The nanobody in this post covers a patch of LolB, a bacterial outer-membrane lipoprotein, made up of several strands, their neighbouring loops and a short stretch of helix. The surface mixes greasy side chains with polar and charged ones. All structures and binding outcomes here are computed, and none has been checked by experiment.

Target sequence: MSVRVESDRAETPPQAFAAGFELTGNAQTGELTLYTPLGTTAAALSWSAQTALMRTNGDVRSFASLDALIEQAVGTEIPVAALFAWLAGDDMRAAGWSADLSQRADGRLTARRTEPPPITELRLVLEK

Starting nanobody: QVQLVESGGGLVQAGGSLKVSCAASGRIFSFYAMAWFRQAPGKEREFVSGINYFGETHYADSVKGRFTISRDNTKNTVSLQMDSLKPEDTAVYYCAAGKGLFLLGGGPEDYDYWGQGTQVTVSS

Predicted complex (target, then binder):
Amino acid sequence: MSVRVESDRAETPPQAFAAGFELTGNAQTGELTLYTPLGTTAAALSWSAQTALMRTNGDVRSFASLDALIEQAVGTEIPVAALFAWLAGDDMRAAGWSADLSQRADGRLTARRTEPPPITELRLVLEK
Amino acid sequence: QVQLVESGGGLVQAGGSLKVSCAASGRIFSFYAMAWFRQAPGKEREFVSGINYFGETHYADSVKGRFTISRDNTKNTVSLQMDSLKPEDTAVYYCAAGKGLFLLGGGPEDYDYWGQGTQVTVSS
């Protein structure tokens, strides 16, 4: 998984990160594990109808929603319901976002937010 | 609610050293990237150094090799050791916290919480 946020200021460099991940479940119940560059668990995220939790280094924090949980981990708002639909091959609309589903069969998903600025790109590469 | 409180600023002669610290309230430290910014009179707030949740660090070119950022998750503090200080380092130093486990660097808009600042003055 990688996220890139472009700067709307000429003098400010873009922000970007990449992380290994494991994702299971769906928008209603699931788990997301993020890995450090060394391959250790960075964060373990879990959600259900009633909970959204982040576990890091023995600390646990509850969040009001899956969207809030993902924003905390990634640093920007992600349309999580749309993301799961896109992974399933559904070109669900999310305001300001467009998804490239053309390489989904090869395990690749790219989505971009052009409105509001700054431009944000989310890229997932799934392994078989 | 998150509160950040800086301390340790003061007056120091050029070539000297100073350590500034930032204490975080609540559990902010466990889930946020931390950074130091500074603002000199008549200038915009600029990035100095950052440390993310995983302990990865980043430094502005102007302070590389002279400043060292560290974090202590047991005490919920982040510190900036400033060595070989120059008059150009004179500024108010701000502690900041931002979402994103991998956040390093960036501009002020990437950080959600800010302290009140501590003055560092480097005399000739």

Residues are numbered sequentially along each chain, without an antibody numbering scheme. Every swap is in the nanobody, and each design is built on, and compared with, the best design so far.

What happens with F31T/G100L, in CDR1 and CDR3? Result: the pair is predicted to impair binding severely. Phe31 had rested against the target's Met54, Thr56, Asp59, Val60 and Arg61, while the backbones of Phe31 and Gly100 both hydrogen-bonded to its Gln72. The variant cannot be placed reliably, so the lost ring and the added bulk are both suspects.

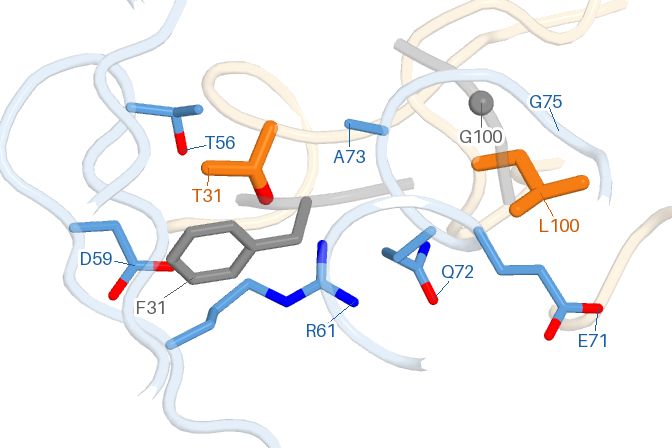
F31T/G100L near target Thr56, Arg61 and Gln72, with old side chains gray, new ones orange and target residues blue. Here and below, any dashes link polar atoms that lie close in one sampled model; only those that persist from model to model count as bonds in the text.

How does K99L/F102L/G106Q/G107D fare in CDR3? Result: it is expected to hurt, and its position on LolB becomes uncertain. Leucine cannot reproduce Lys99's salt bridge to target Glu71, and it offers less surface than Phe102 laid against target Phe17 and Ala19. Both glycines had only grazed LolB. No single swap can be blamed.

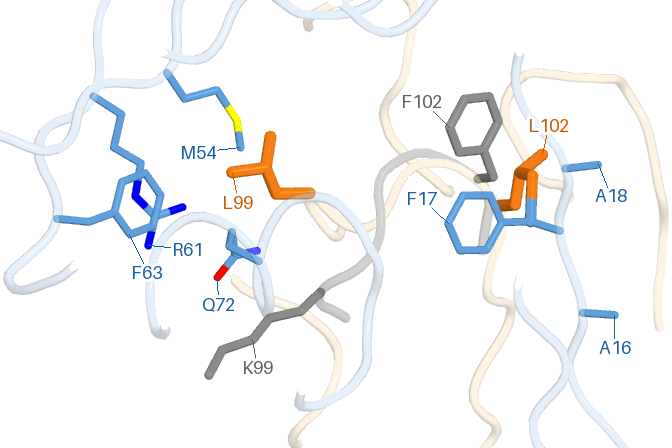
F102L and K99L, with target Phe17, Met54 and Gln72.

What about G100K/G106N? Result: this design is predicted to diminish binding sharply, with no dependable binding geometry. Gly100's backbone bond to target Gln72 may leave little room for a side chain, although neither of its replacements is tested alone.

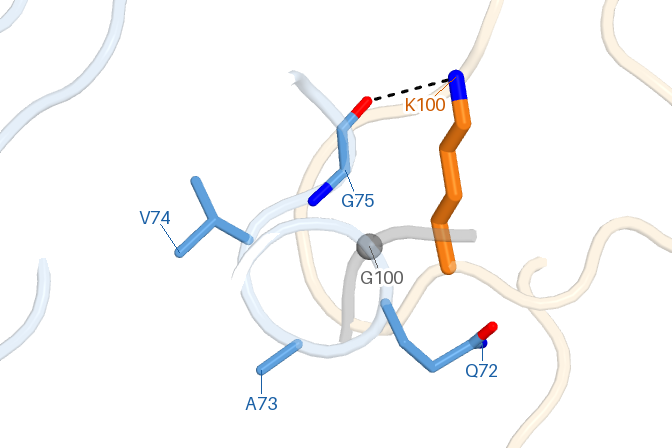
G100K beside target Gln72, Ala73, Val74 and Gly75.

What does L104N do in CDR3? Result: the swap is predicted to improve binding, and it is kept. Leu104 only brushed target Gln15, and Asn104 has no lasting contact. The contacts don't explain the gain, though a polar side chain may suit a position that is hardly buried.

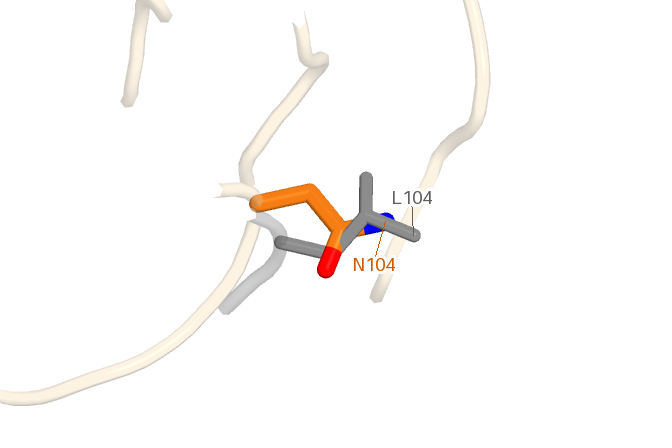
L104N, with no target residue close enough to draw.

Where does F31K/L103F lead? Result: it is predicted to be harmful, and the model cannot settle on a placement. Leu103 had leaned on target Gln15. Lysine at 31 would replace a well-packed ring with a positive charge near target Arg61, a plausible but unproven cause.

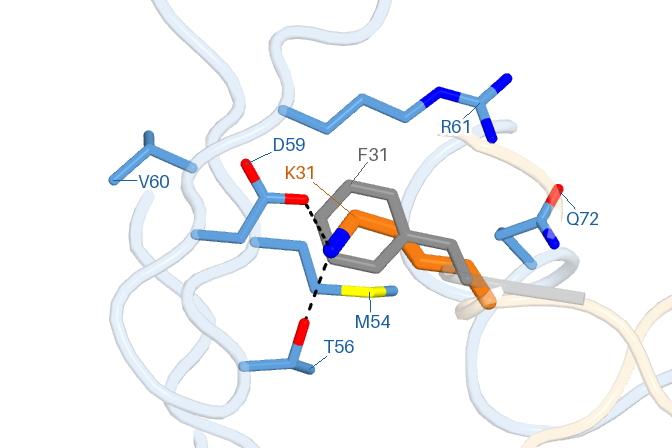
F31K among target Met54, Thr56, Asp59 and Arg61.

How does G106P play out in CDR3? Result: it is expected to hurt. Gly106 lightly touched target Pro13 and Gln15, and the proline variant has no reliable placement. Proline restricts the backbone, which may be awkward in the loop as it stands.

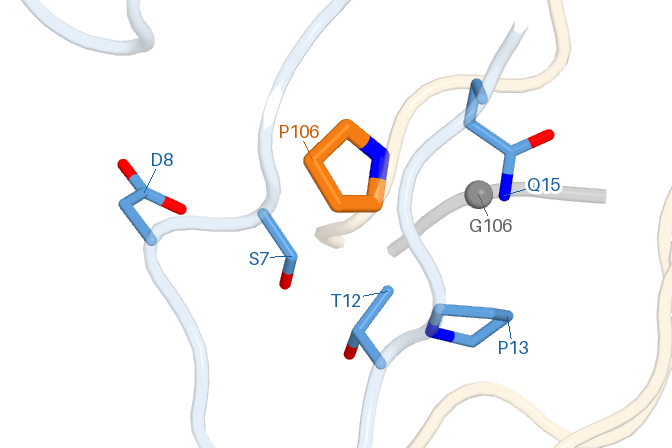
G106P near target Thr12, Pro13 and Gln15.

What comes of I28T/Y53T/L103N/D110G, spread over all three CDRs? Result: the combination is predicted to boost binding greatly and becomes the best design so far. Tyr53 had packed and hydrogen-bonded against target Thr56 and Asn57, whereas Thr53 makes a backbone hydrogen bond with Asn57. Position 28 still skims target Arg61, position 103 still packs on Gln15, and Gly110 gives up a salt bridge to Arg9.

Elsewhere, the nanobody's Ser30 gains a backbone bond with target Asn57, its Tyr32 trades packing on Gln72 for a hydrogen bond to Arg61, and its Glu56 meets Pro37. A smaller residue at 53 may let the loops reseat, but the credit belongs to the set.

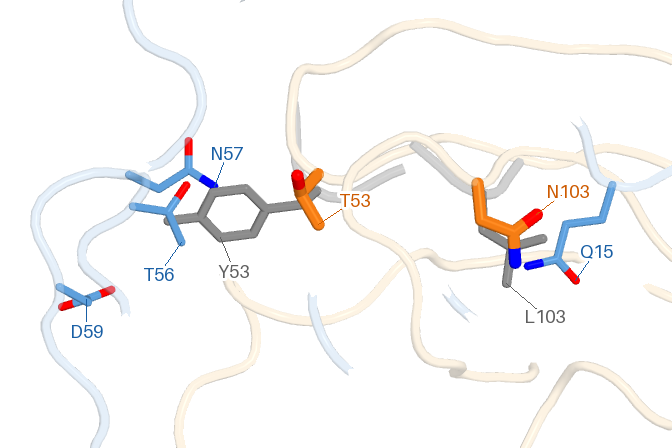
Y53T and L103N, with target Gln15, Thr56 and Asn57.

What is the effect of F102M? Result: it is predicted to impair binding. Phe102 spanned the target's Phe17, Ala19, Leu34 and Ala42, while methionine holds only Phe17. The nanobody's Glu56 also leaves Pro37. This hydrophobic strand surface seems to favor a broad ring over a thin, flexible chain.

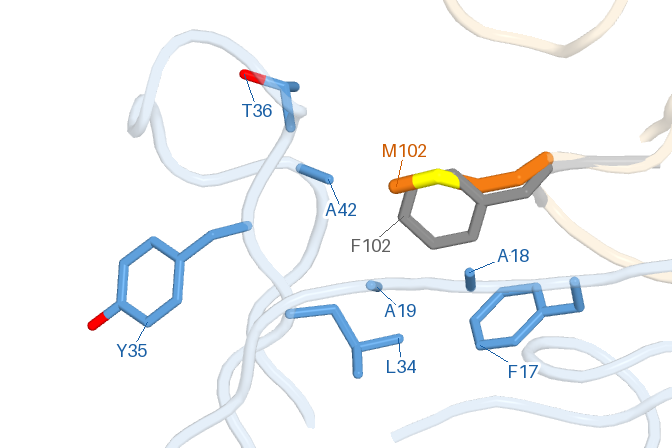
F102M against target Phe17, Ala19, Leu34 and Ala42.

And F54W/K99G, in CDR2 and CDR3? Result: together they are predicted to diminish binding. Trp54 keeps target Ala42 and exchanges Asn57 for Thr36 and Pro37. Gly99 loses lysine's packing on the target helix and its salt bridge to Glu71. That loss is the likelier cause, though the swaps are not separated.

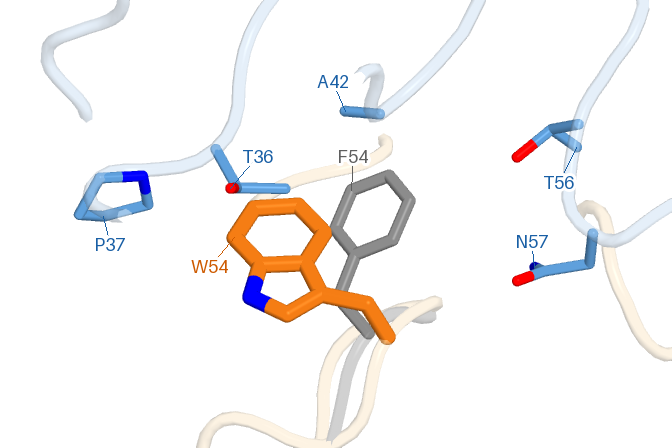
F54W with target Thr36, Pro37, Ala42 and Asn57.

What does G110S bring to CDR3? Result: it is predicted to be harmless but no help, so Gly110 stays. Serine turns a glancing contact with target Gln15 into a hydrogen bond, which may simply replace one with water.

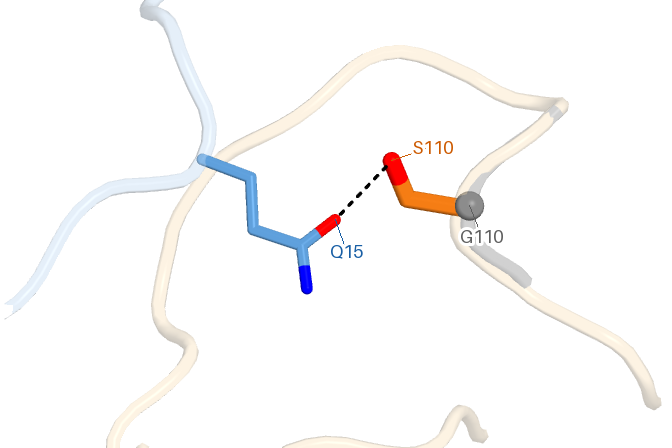
G110S beside target Gln15.

How does N103T compare? Result: predicted binding is essentially unchanged, and Asn103 stays. Threonine preserves the packing on target Gln15 and adds a hydrogen bond, while the nanobody's Phe54 picks up Thr36. Either small polar residue appears to serve.

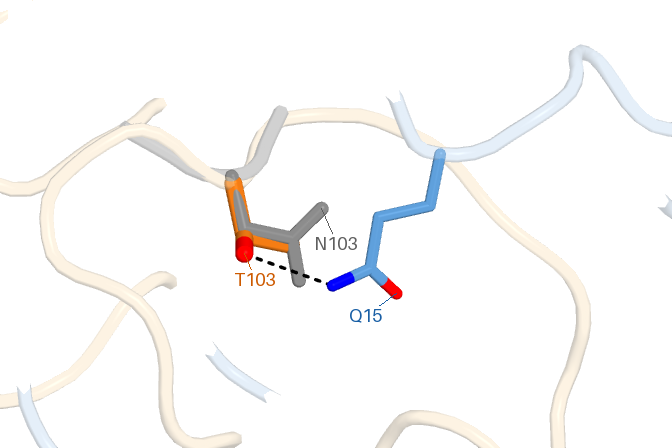
N103T beside target Gln15.

What follows from T28S/L101M? Result: the pair is expected to hurt. Ser28 grazes target Arg61 as threonine did. Met101 retains leucine's packing on target Met54 and Ala73 and its backbone bond to Ala73, and also reaches Ala43 and Thr56. These extra contacts don't account for the decline, though methionine's flexibility may carry a cost.

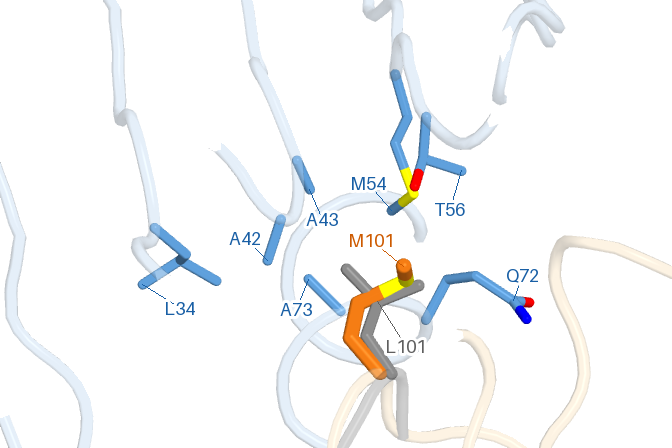
L101M among target Ala43, Met54, Thr56 and Ala73.

What happens in CDR2 with T53E/H58S? Result: a large drop in binding is predicted. Glu53 packs on target Thr56 and hydrogen-bonds to Asn57, but the backbone bonds that Thr53 and Ser30 made with Asn57 disappear. Ser58 loses histidine's contact with target Pro13, and the nanobody's Glu56 leaves Pro37. Either swap could be unseating the loop.

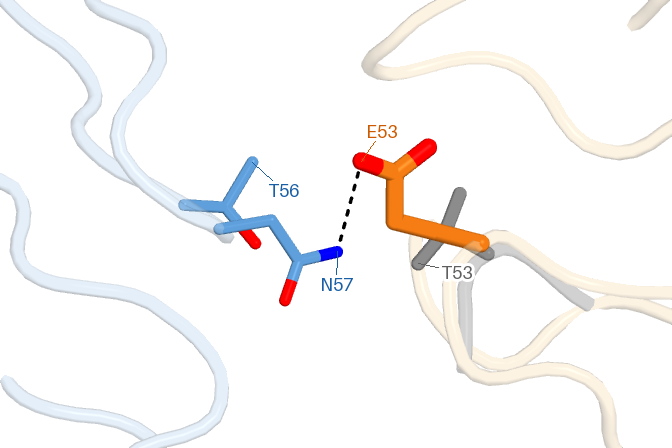
T53E beside target Thr56 and Asn57.

What does F54V change? Result: the swap is predicted to be harmless, with no real gain, and is not kept. Valine holds target Ala42 and touches Thr36 instead of Asn57, suggesting that a modest hydrophobic group is enough here.

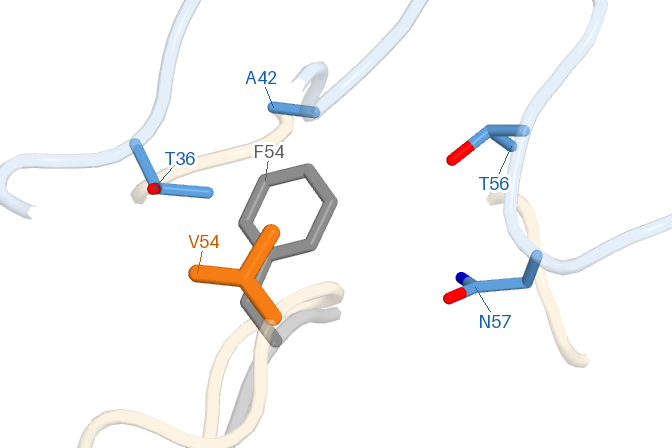
F54V with target Thr36, Ala42 and Asn57.

How does R27S/L101I/N103E/G107P turn out? Result: predicted binding stays about level, so none is carried forward. Ser27 comes to skim target Arg61. Ile101 shifts its packing to target Leu34, Ala42 and Ala43 while keeping the backbone bond to Ala73. Glu103 adds a hydrogen bond to target Gln15, and Pro107 packs on Thr12 and Gln15, where glycine had little contact. Gains and losses could be cancelling.

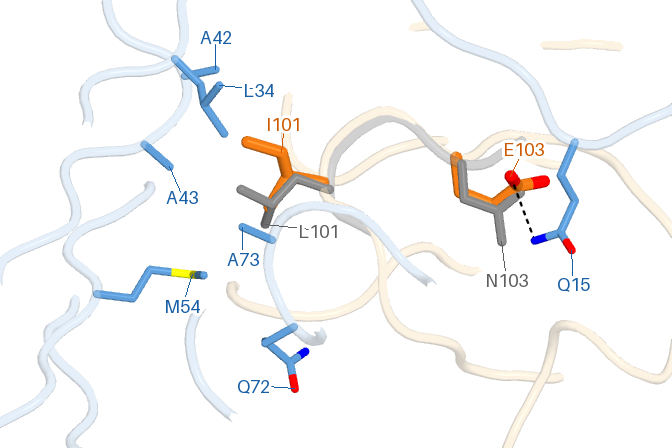
L101I and N103E, with target Gln15, Leu34, Ala43 and Ala73.

What about L101V/G106P? Result: the pair is predicted to improve binding, and both swaps are kept. Val101 sheds leucine's packing on target Met54 and Ala73 but preserves the backbone bond. Pro106 packs on target Pro13, replacing glycine's backbone bond there. The nanobody's Phe54 gains Thr36 and Pro37 and its Phe102 gains Tyr35, while Asn103 stops packing on Gln15. Since G106P alone was predicted to hurt earlier, its effect probably depends on the surrounding sequence, or valine supplies the gain.

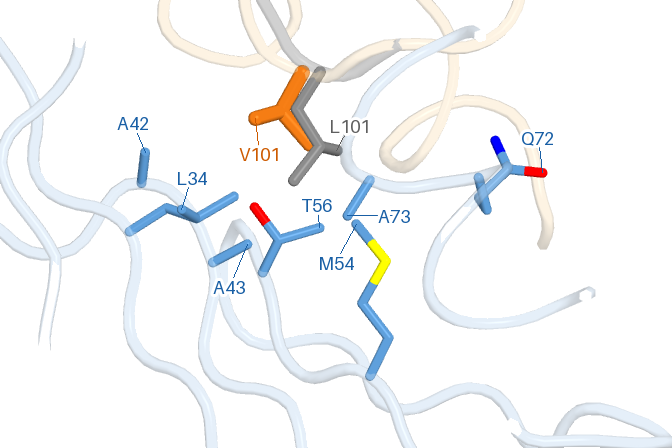
L101V near target Met54, Gln72 and Ala73.

This is the best design overall. It carries I28T/Y53T/L101V/L103N/L104N/G106P/D110G, has a confidently modelled interface and is predicted to bind far better than the start.

Final nanobody: QVQLVESGGGLVQAGGSLKVSCAASGRTFSFYAMAWFRQAPGKEREFVSGINTFGETHYADSVKGRFTISRDNTKNTVSLQMDSLKPEDTAVYYCAAGKGVFNNGPGPEGYDYWGQGTQVTVSS

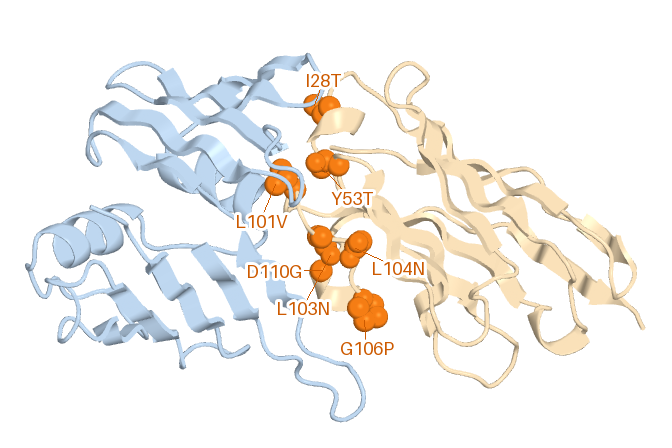
The final complex, with LolB pale blue, the nanobody pale orange and changed side chains as orange spheres.

So what does LolB want from a binder? The predictions favor phenylalanine at nanobody position 102, over the hydrophobic patch around target Phe17 and Leu34. They also favor keeping Phe31 against the strand surface from Met54 to Arg61, Lys99 paired with target Glu71, and Gly100 and a branched hydrophobic residue at 101 bonding through their backbones to Gln72 and Ala73. The evidence for these positions comes from combined swaps.

In CDR2, the favored arrangement has threonine at 53, joining Ser30 in backbone bonds with target Asn57, and a hydrophobic residue at 54 that need not be aromatic. Polar residues suit 103 and 104, extra hydrogen bonds to target Gln15 bring no evident benefit, and proline at 106 depends on context. The predictions argue against removing the rings at 31 and 102, dropping the charge at 99, adding bulk at 100, or disturbing the backbone bonds around target Asn57.